Scientist: Which surface does this nanobody cover on its target, a DUF1877 domain-containing protein from Mycobacteriales?

The target sequence is MGIRYYAYPLHAADVPLAEGDPRQFVSADPLADAWGLDPGRPKPRMLYLDKAWRPLQLLFAEAATGEDPPISAQLVAGRVWQSGQGWWEPHISVLPPEQVAAIARDIVRFGPVDQATAERIDRLGPSADYVNDYLVRAQEFTAEIARDGLGLVYMIG

The starting binder is ELQLVESGGGLVQAGGSLTVSCAASGFTSGIDIMGWSRQAPGKERELVAAIMKYGSTYYADTVKGRFTISRDNAKNTLYLQMNSLKPEDTAMYYCAATLEYRRSTSGTNKQYWGQGTQVTVSG

Backbone model:
């Protein structure tokens, strides 16, 4: 279907372990987590951005001052590579609590984008409503986990 | 609070078709994901199909190719078209929904469930 974004809160004490082996801190089935409809099992605490990580990446890149992207760009900074063997390798990144807090403070300055802006940052991409919906989700999630003193691990893949 | 009401269940012969519907009311602007689960007598409830706000779908292997989930966001209505029905599809079918993260209780996402509609496949 497509390349999607998943993020999970990370306790500060786990950051060094996660940097050494980030896959251990991402669910075995992030898409099932994003569905959140397994009977008798609460949806885990997570940020799911669907395919909106790409238009958000472009939105943040456009806000760069010179060569300095905004700190918010770190939330979606990954690239996804197809290996030389035809394999698909996801991007996984760890953000410690201080980075999450900085992102949470910065990301509130973005949006809402109008349709002209949405089309400019991704001509063949989604509607402004789609981009704004996921931007708001990212803003609210980072604010909440920053308040709790948490980092995050995210996967694009 | 969000309420879900299923309809369209009934008795159908094996090989037949049936559509069940779910009308959402109350706080519908926060709905993110909707889906169908089913529970046969003596079995645990299982997820059958789900659909995200922007159209991505999931199907259990036992129903792939036979069942189609769709949603009409303007009417806040979820549908499950069931074709090539088998006696094994006999169950109470429940509509389910989750809210966007910002609309859930702190640190958890609440699942909302309807009361169910019975589908019985004979023959």

Colleague: It covers the target's hydrophobic W35 and L37, the loop running on to R45, and a helical face bearing D133, Y134, R137 and E140. Numbering is sequential along each chain, with no antibody scheme. All structures and binding effects here are computed, not measured. Each variant is made from and compared with the best design so far, the template.

Scientist: What does I33Y do in CDR1?

Colleague: Computed binding goes down. The binder's I33 rests against target W35 and L37, and with tyrosine the binder cannot be placed reliably. The ring may be too bulky for that space.

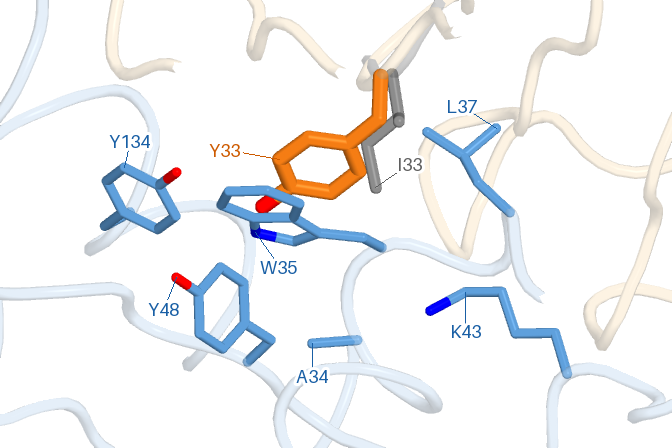
I33Y near target W35 and L37, with the old side chain gray, the new one orange and target residues blue. These views use one predicted model apiece and draw its polar contacts as dashes; only those that persist from model to model count as bonds in the text.

Scientist: And R102Y with G107N, in CDR3?

Colleague: The pair is predicted to be neutral, so the template stays. Binder position 102 loses its salt bridge to target E140 but packs against E140 and F141, possibly an even trade. G107 grazes target R45, while asparagine finds no steady partner.

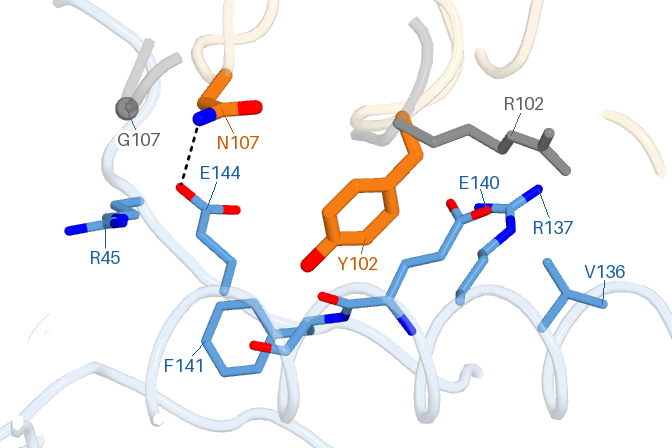
R102Y and G107N with target R45, E140 and F141.

Scientist: What about T57Y in CDR2?

Colleague: Predicted affinity holds level. Either side chain only brushes target W35. Hydrogen bonds from binder Y54 to target D133 and binder Y101 to target E144 disappear without evident cost.

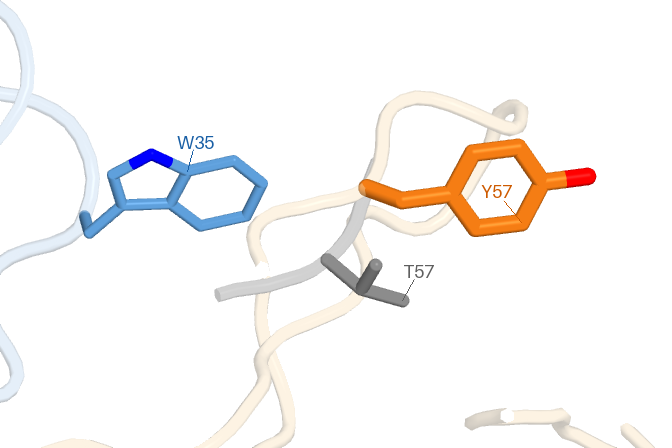
T57Y beside target W35.

Scientist: How does N109E fare in CDR3?

Colleague: It is predicted to be tolerated, without gain. Both residues lie against target K43, and the added charge yields no salt bridge. Binder Q111 loses its hydrogen bond to the backbone of target R41.

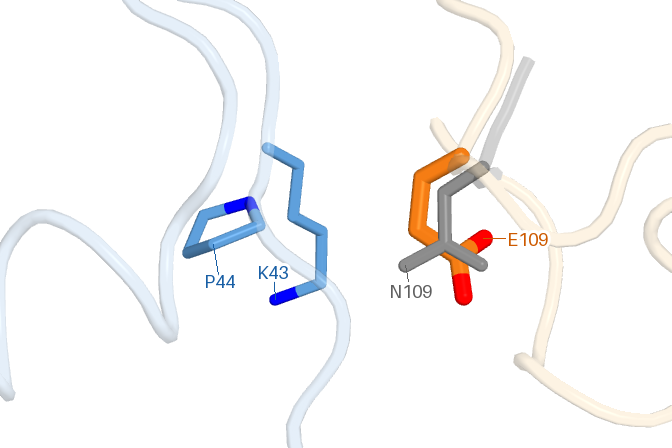
N109E with target K43 and P44.

Scientist: And T98A, in the same loop?

Colleague: Computed binding is about unchanged. Threonine packs against target L37, whereas alanine only skims W35, G36 and L37, so that packing seems to contribute little.

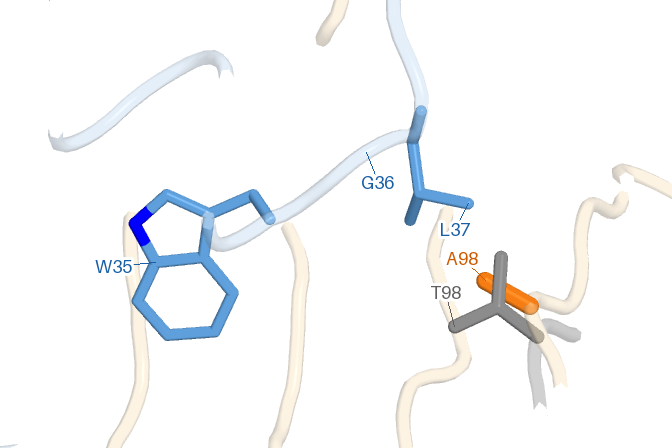
T98A near target W35, G36 and L37.

Scientist: What happens with N109W?

Colleague: Predicted affinity falls. Asparagine leans on target K43, but the tryptophan variant has no dependable pose. A large ring may crowd the target loop.

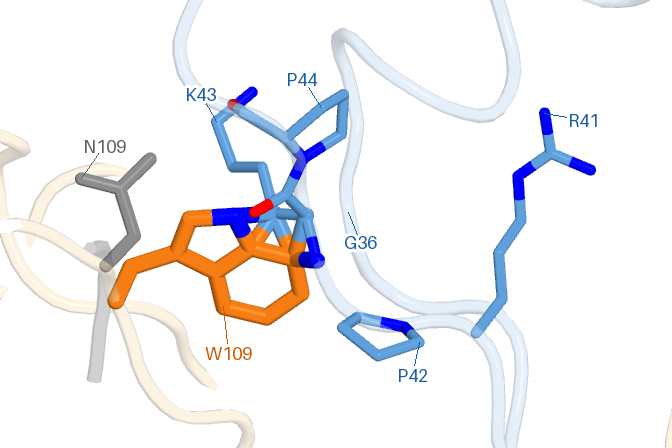
N109W beside target P42, K43 and P44.

Scientist: And A96F, at the base of CDR3?

Colleague: It is predicted to be deleterious. Alanine just reaches target L37, and phenylalanine leaves the binder's placement uncertain. A light contact need not mean spare room.

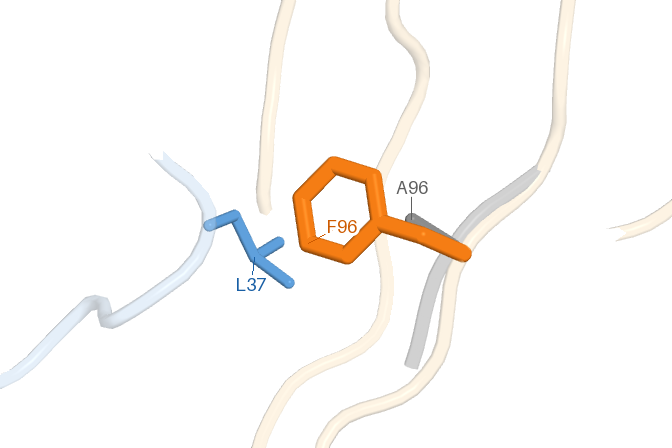
A96F near target L37, with the variant laid onto the earlier design's pose.

Scientist: What does M52L do in CDR2?

Colleague: It is predicted to be neutral. Leucine keeps methionine's contact with target W35 and exchanges Y48 for D50, apparently an adequate hydrophobic substitute. The starting design remains the template.

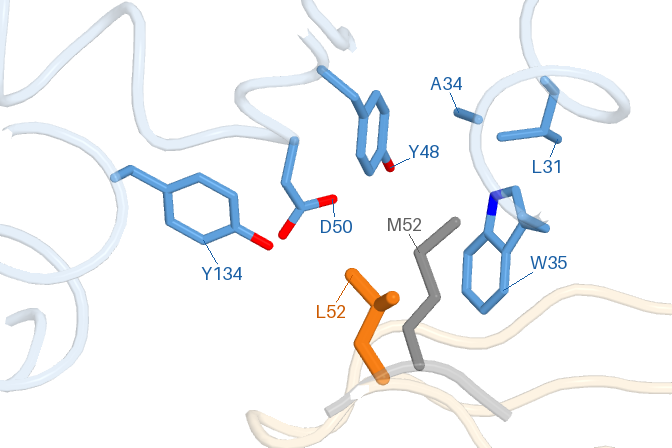
M52L among target W35, Y48 and D50.

Scientist: And nearby, Y54I?

Colleague: Predicted affinity rises sharply, and this becomes the template. Tyrosine lies against target Y130, D133 and Y134, hydrogen-bonding to D133. Isoleucine gives up that bond and packs against D133, Y134 and R137. Binder E100 also leaves the like-charged target D133, and binder Q111 gains a hydrogen bond to the backbone of target G40. The compact, branched side chain may let the binder settle better against the helix.

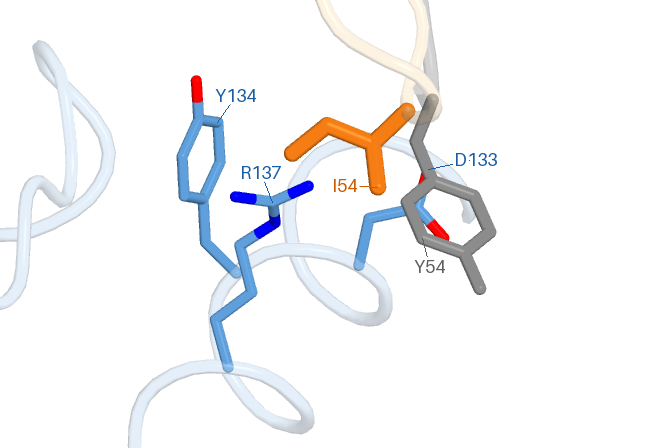
Y54I with target D133, Y134 and R137, the old binder laid onto the new pose.

Scientist: What about Y58D, also in CDR2?

Colleague: It is predicted to be severely damaging. Tyrosine packs against target W35, and with aspartate no trustworthy pose emerges. A small charged group is probably a poor replacement for a ring against tryptophan.

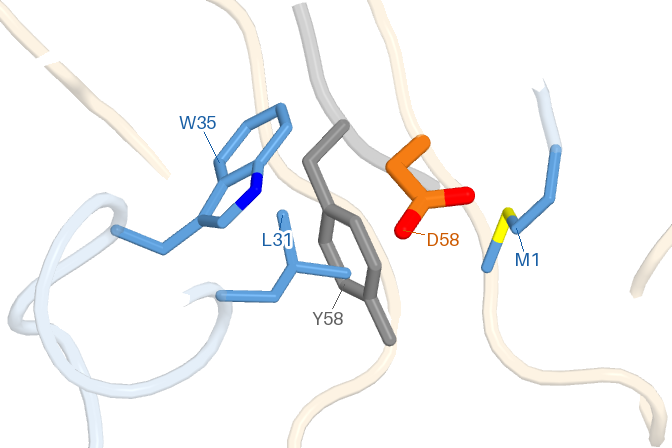
Y58D near target L31 and W35.

Scientist: And N109S?

Colleague: Computed binding stays about the same, so the mutation is not kept. Packing against target K43 gives way to a backbone-to-backbone hydrogen bond with it, and binder G107 forms another with target R45. Extra hydrogen bonds do not always pay, perhaps because they replace bonds to water.

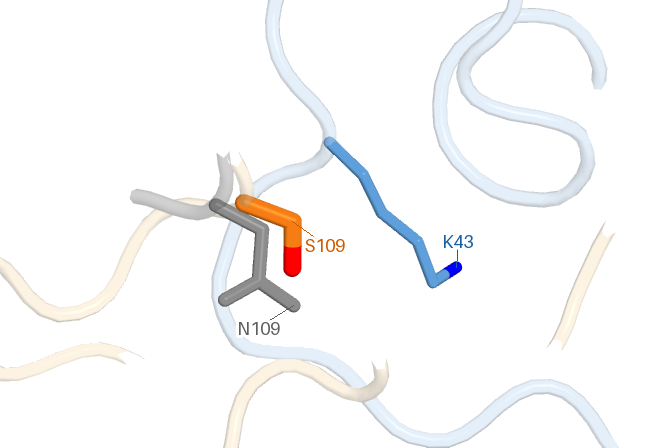
N109S beside target K43.

Scientist: How do M52N and I54Y fare together?

Colleague: They are expected to reduce affinity. Binder N52 keeps target W35 but loses Y48. The restored tyrosine touches target D129, Y130, D133 and Y134 and hydrogen-bonds to D133, but gives up R137. Binder K53 regains a salt bridge to target D133, while binder Y101 and Q111 lose contacts with target R45 and G40, respectively. Undoing Y54I is a plausible cause, though this variant cannot separate the mutations.

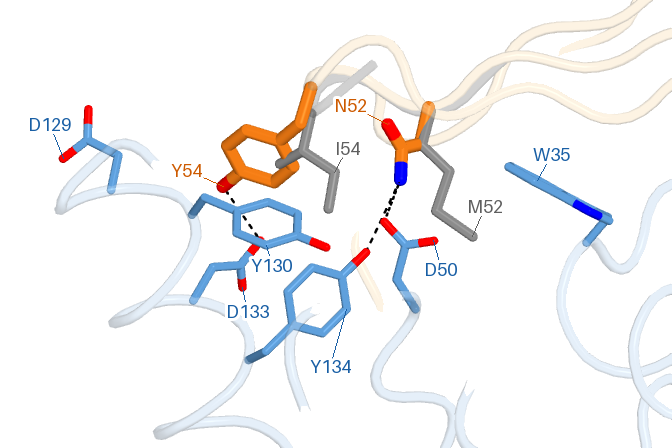
M52N and I54Y with target W35, D133 and Y134, the old binder laid onto the new pose.

Scientist: And Y101P with N109G, in CDR3?

Colleague: Computed binding goes up, and both join the template. Binder position 101 shifts its packing from target R45 to K43, while G109 replaces asparagine's packing on K43 with a hydrogen bond between backbones. Proline restricts a loop and glycine permits unusual turns, which together may suit this surface. Neither can take sole credit, and serine makes the same bond without benefit.

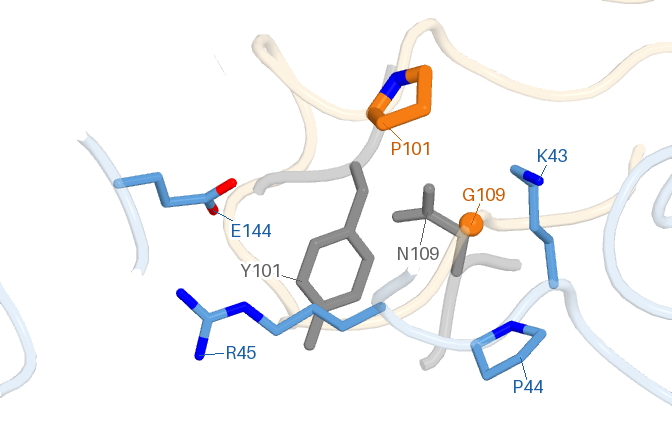
Y101P and N109G with target K43, P44 and R45.

Scientist: What does I54F do?

Colleague: Predicted affinity falls steeply. Phenylalanine keeps target D133 but trades Y134 and R137 for D129 and Y130. Binder K53 regains its salt bridge to D133, but binder E100 again approaches that negative charge. Binder S56 loses its hydrogen bond to target Y134, and binder Q111 loses target G40 and P42. As with tyrosine, a ring here seems to seat the binder less well.

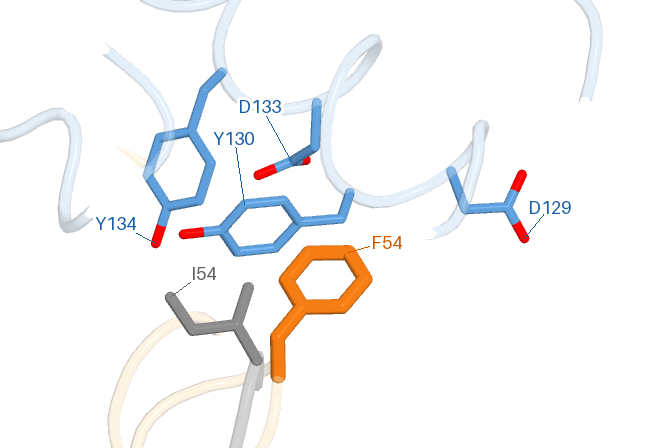
I54F with target D129, Y130, D133 and Y134, the old binder laid onto the new pose.

Scientist: And M52N alone?

Colleague: It is expected to enhance affinity, and it enters the template. Asparagine loses target Y48, keeps W35 and adds a hydrogen bond to Y134. Binder I54 now reaches target Y130, and binder S56 packs against target W35 and hydrogen-bonds to D50, although binder Q111 loses target P42. A small amide appears to suit this partly polar site. That points to I54Y as the liability in the earlier pair, though the templates differ.

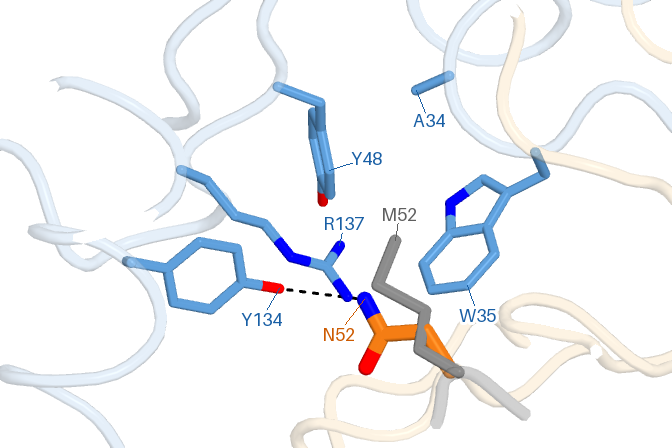
M52N among target W35, Y48 and Y134.

Scientist: What about Q111Y in CDR3?

Colleague: Computed binding goes down a long way. Glutamine hydrogen-bonds to the target backbone at G36, D38 and R41. Tyrosine retains only the G36 bond and packs against G36 and L37. Binder I33, I54 and S56 also lose packing with target K43, R137 and D50, respectively. The ring probably cannot mimic the amide's bonding geometry.

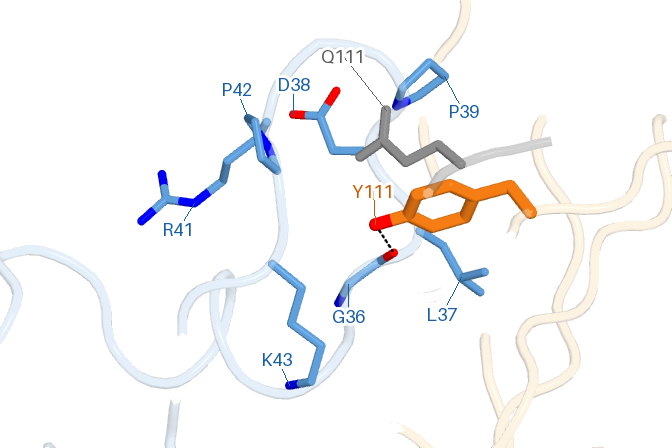
Q111Y with target G36, L37, D38 and R41.

Scientist: Which design comes out best overall?

Colleague: The one carrying M52N, Y54I, Y101P and N109G. Its predicted binding is far better than the starting design's, and its interface is modelled with confidence.

Its sequence is ELQLVESGGGLVQAGGSLTVSCAASGFTSGIDIMGWSRQAPGKERELVAAINKIGSTYYADTVKGRFTISRDNAKNTLYLQMNSLKPEDTAMYYCAATLEPRRSTSGTGKQYWGQGTQVTVSG

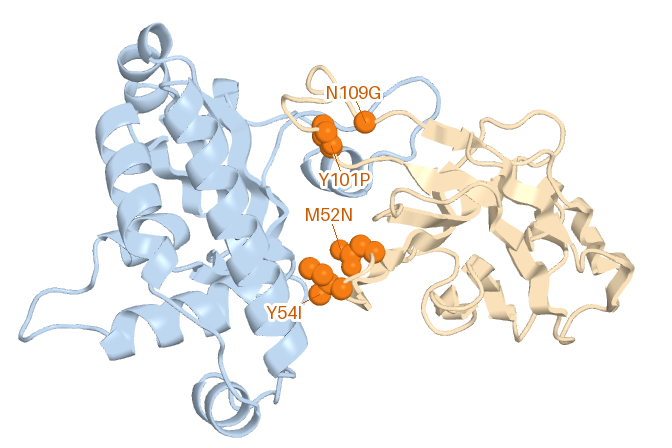
The final complex, with the target pale blue, the binder pale orange and side chains that differ from the start as orange spheres.

Scientist: So what does this target want from a binder?

Colleague: The predictions favor hydrophobic cover over target W35 and L37, notably from binder I33 and Y58, with framework L47 and W113 alongside. At the helix they favor isoleucine at binder position 54, and asparagine at 52 bonding to target Y134. Along the target loop they favor Q111's amide, and P101 together with G109. Binder D32, R102 and R103 form modelled salt bridges to target R137, E140 and D148, though none is shown to be essential. The changes to avoid are aromatic rings at binder positions 33, 54, 96, 109 and 111, and aspartate at 58.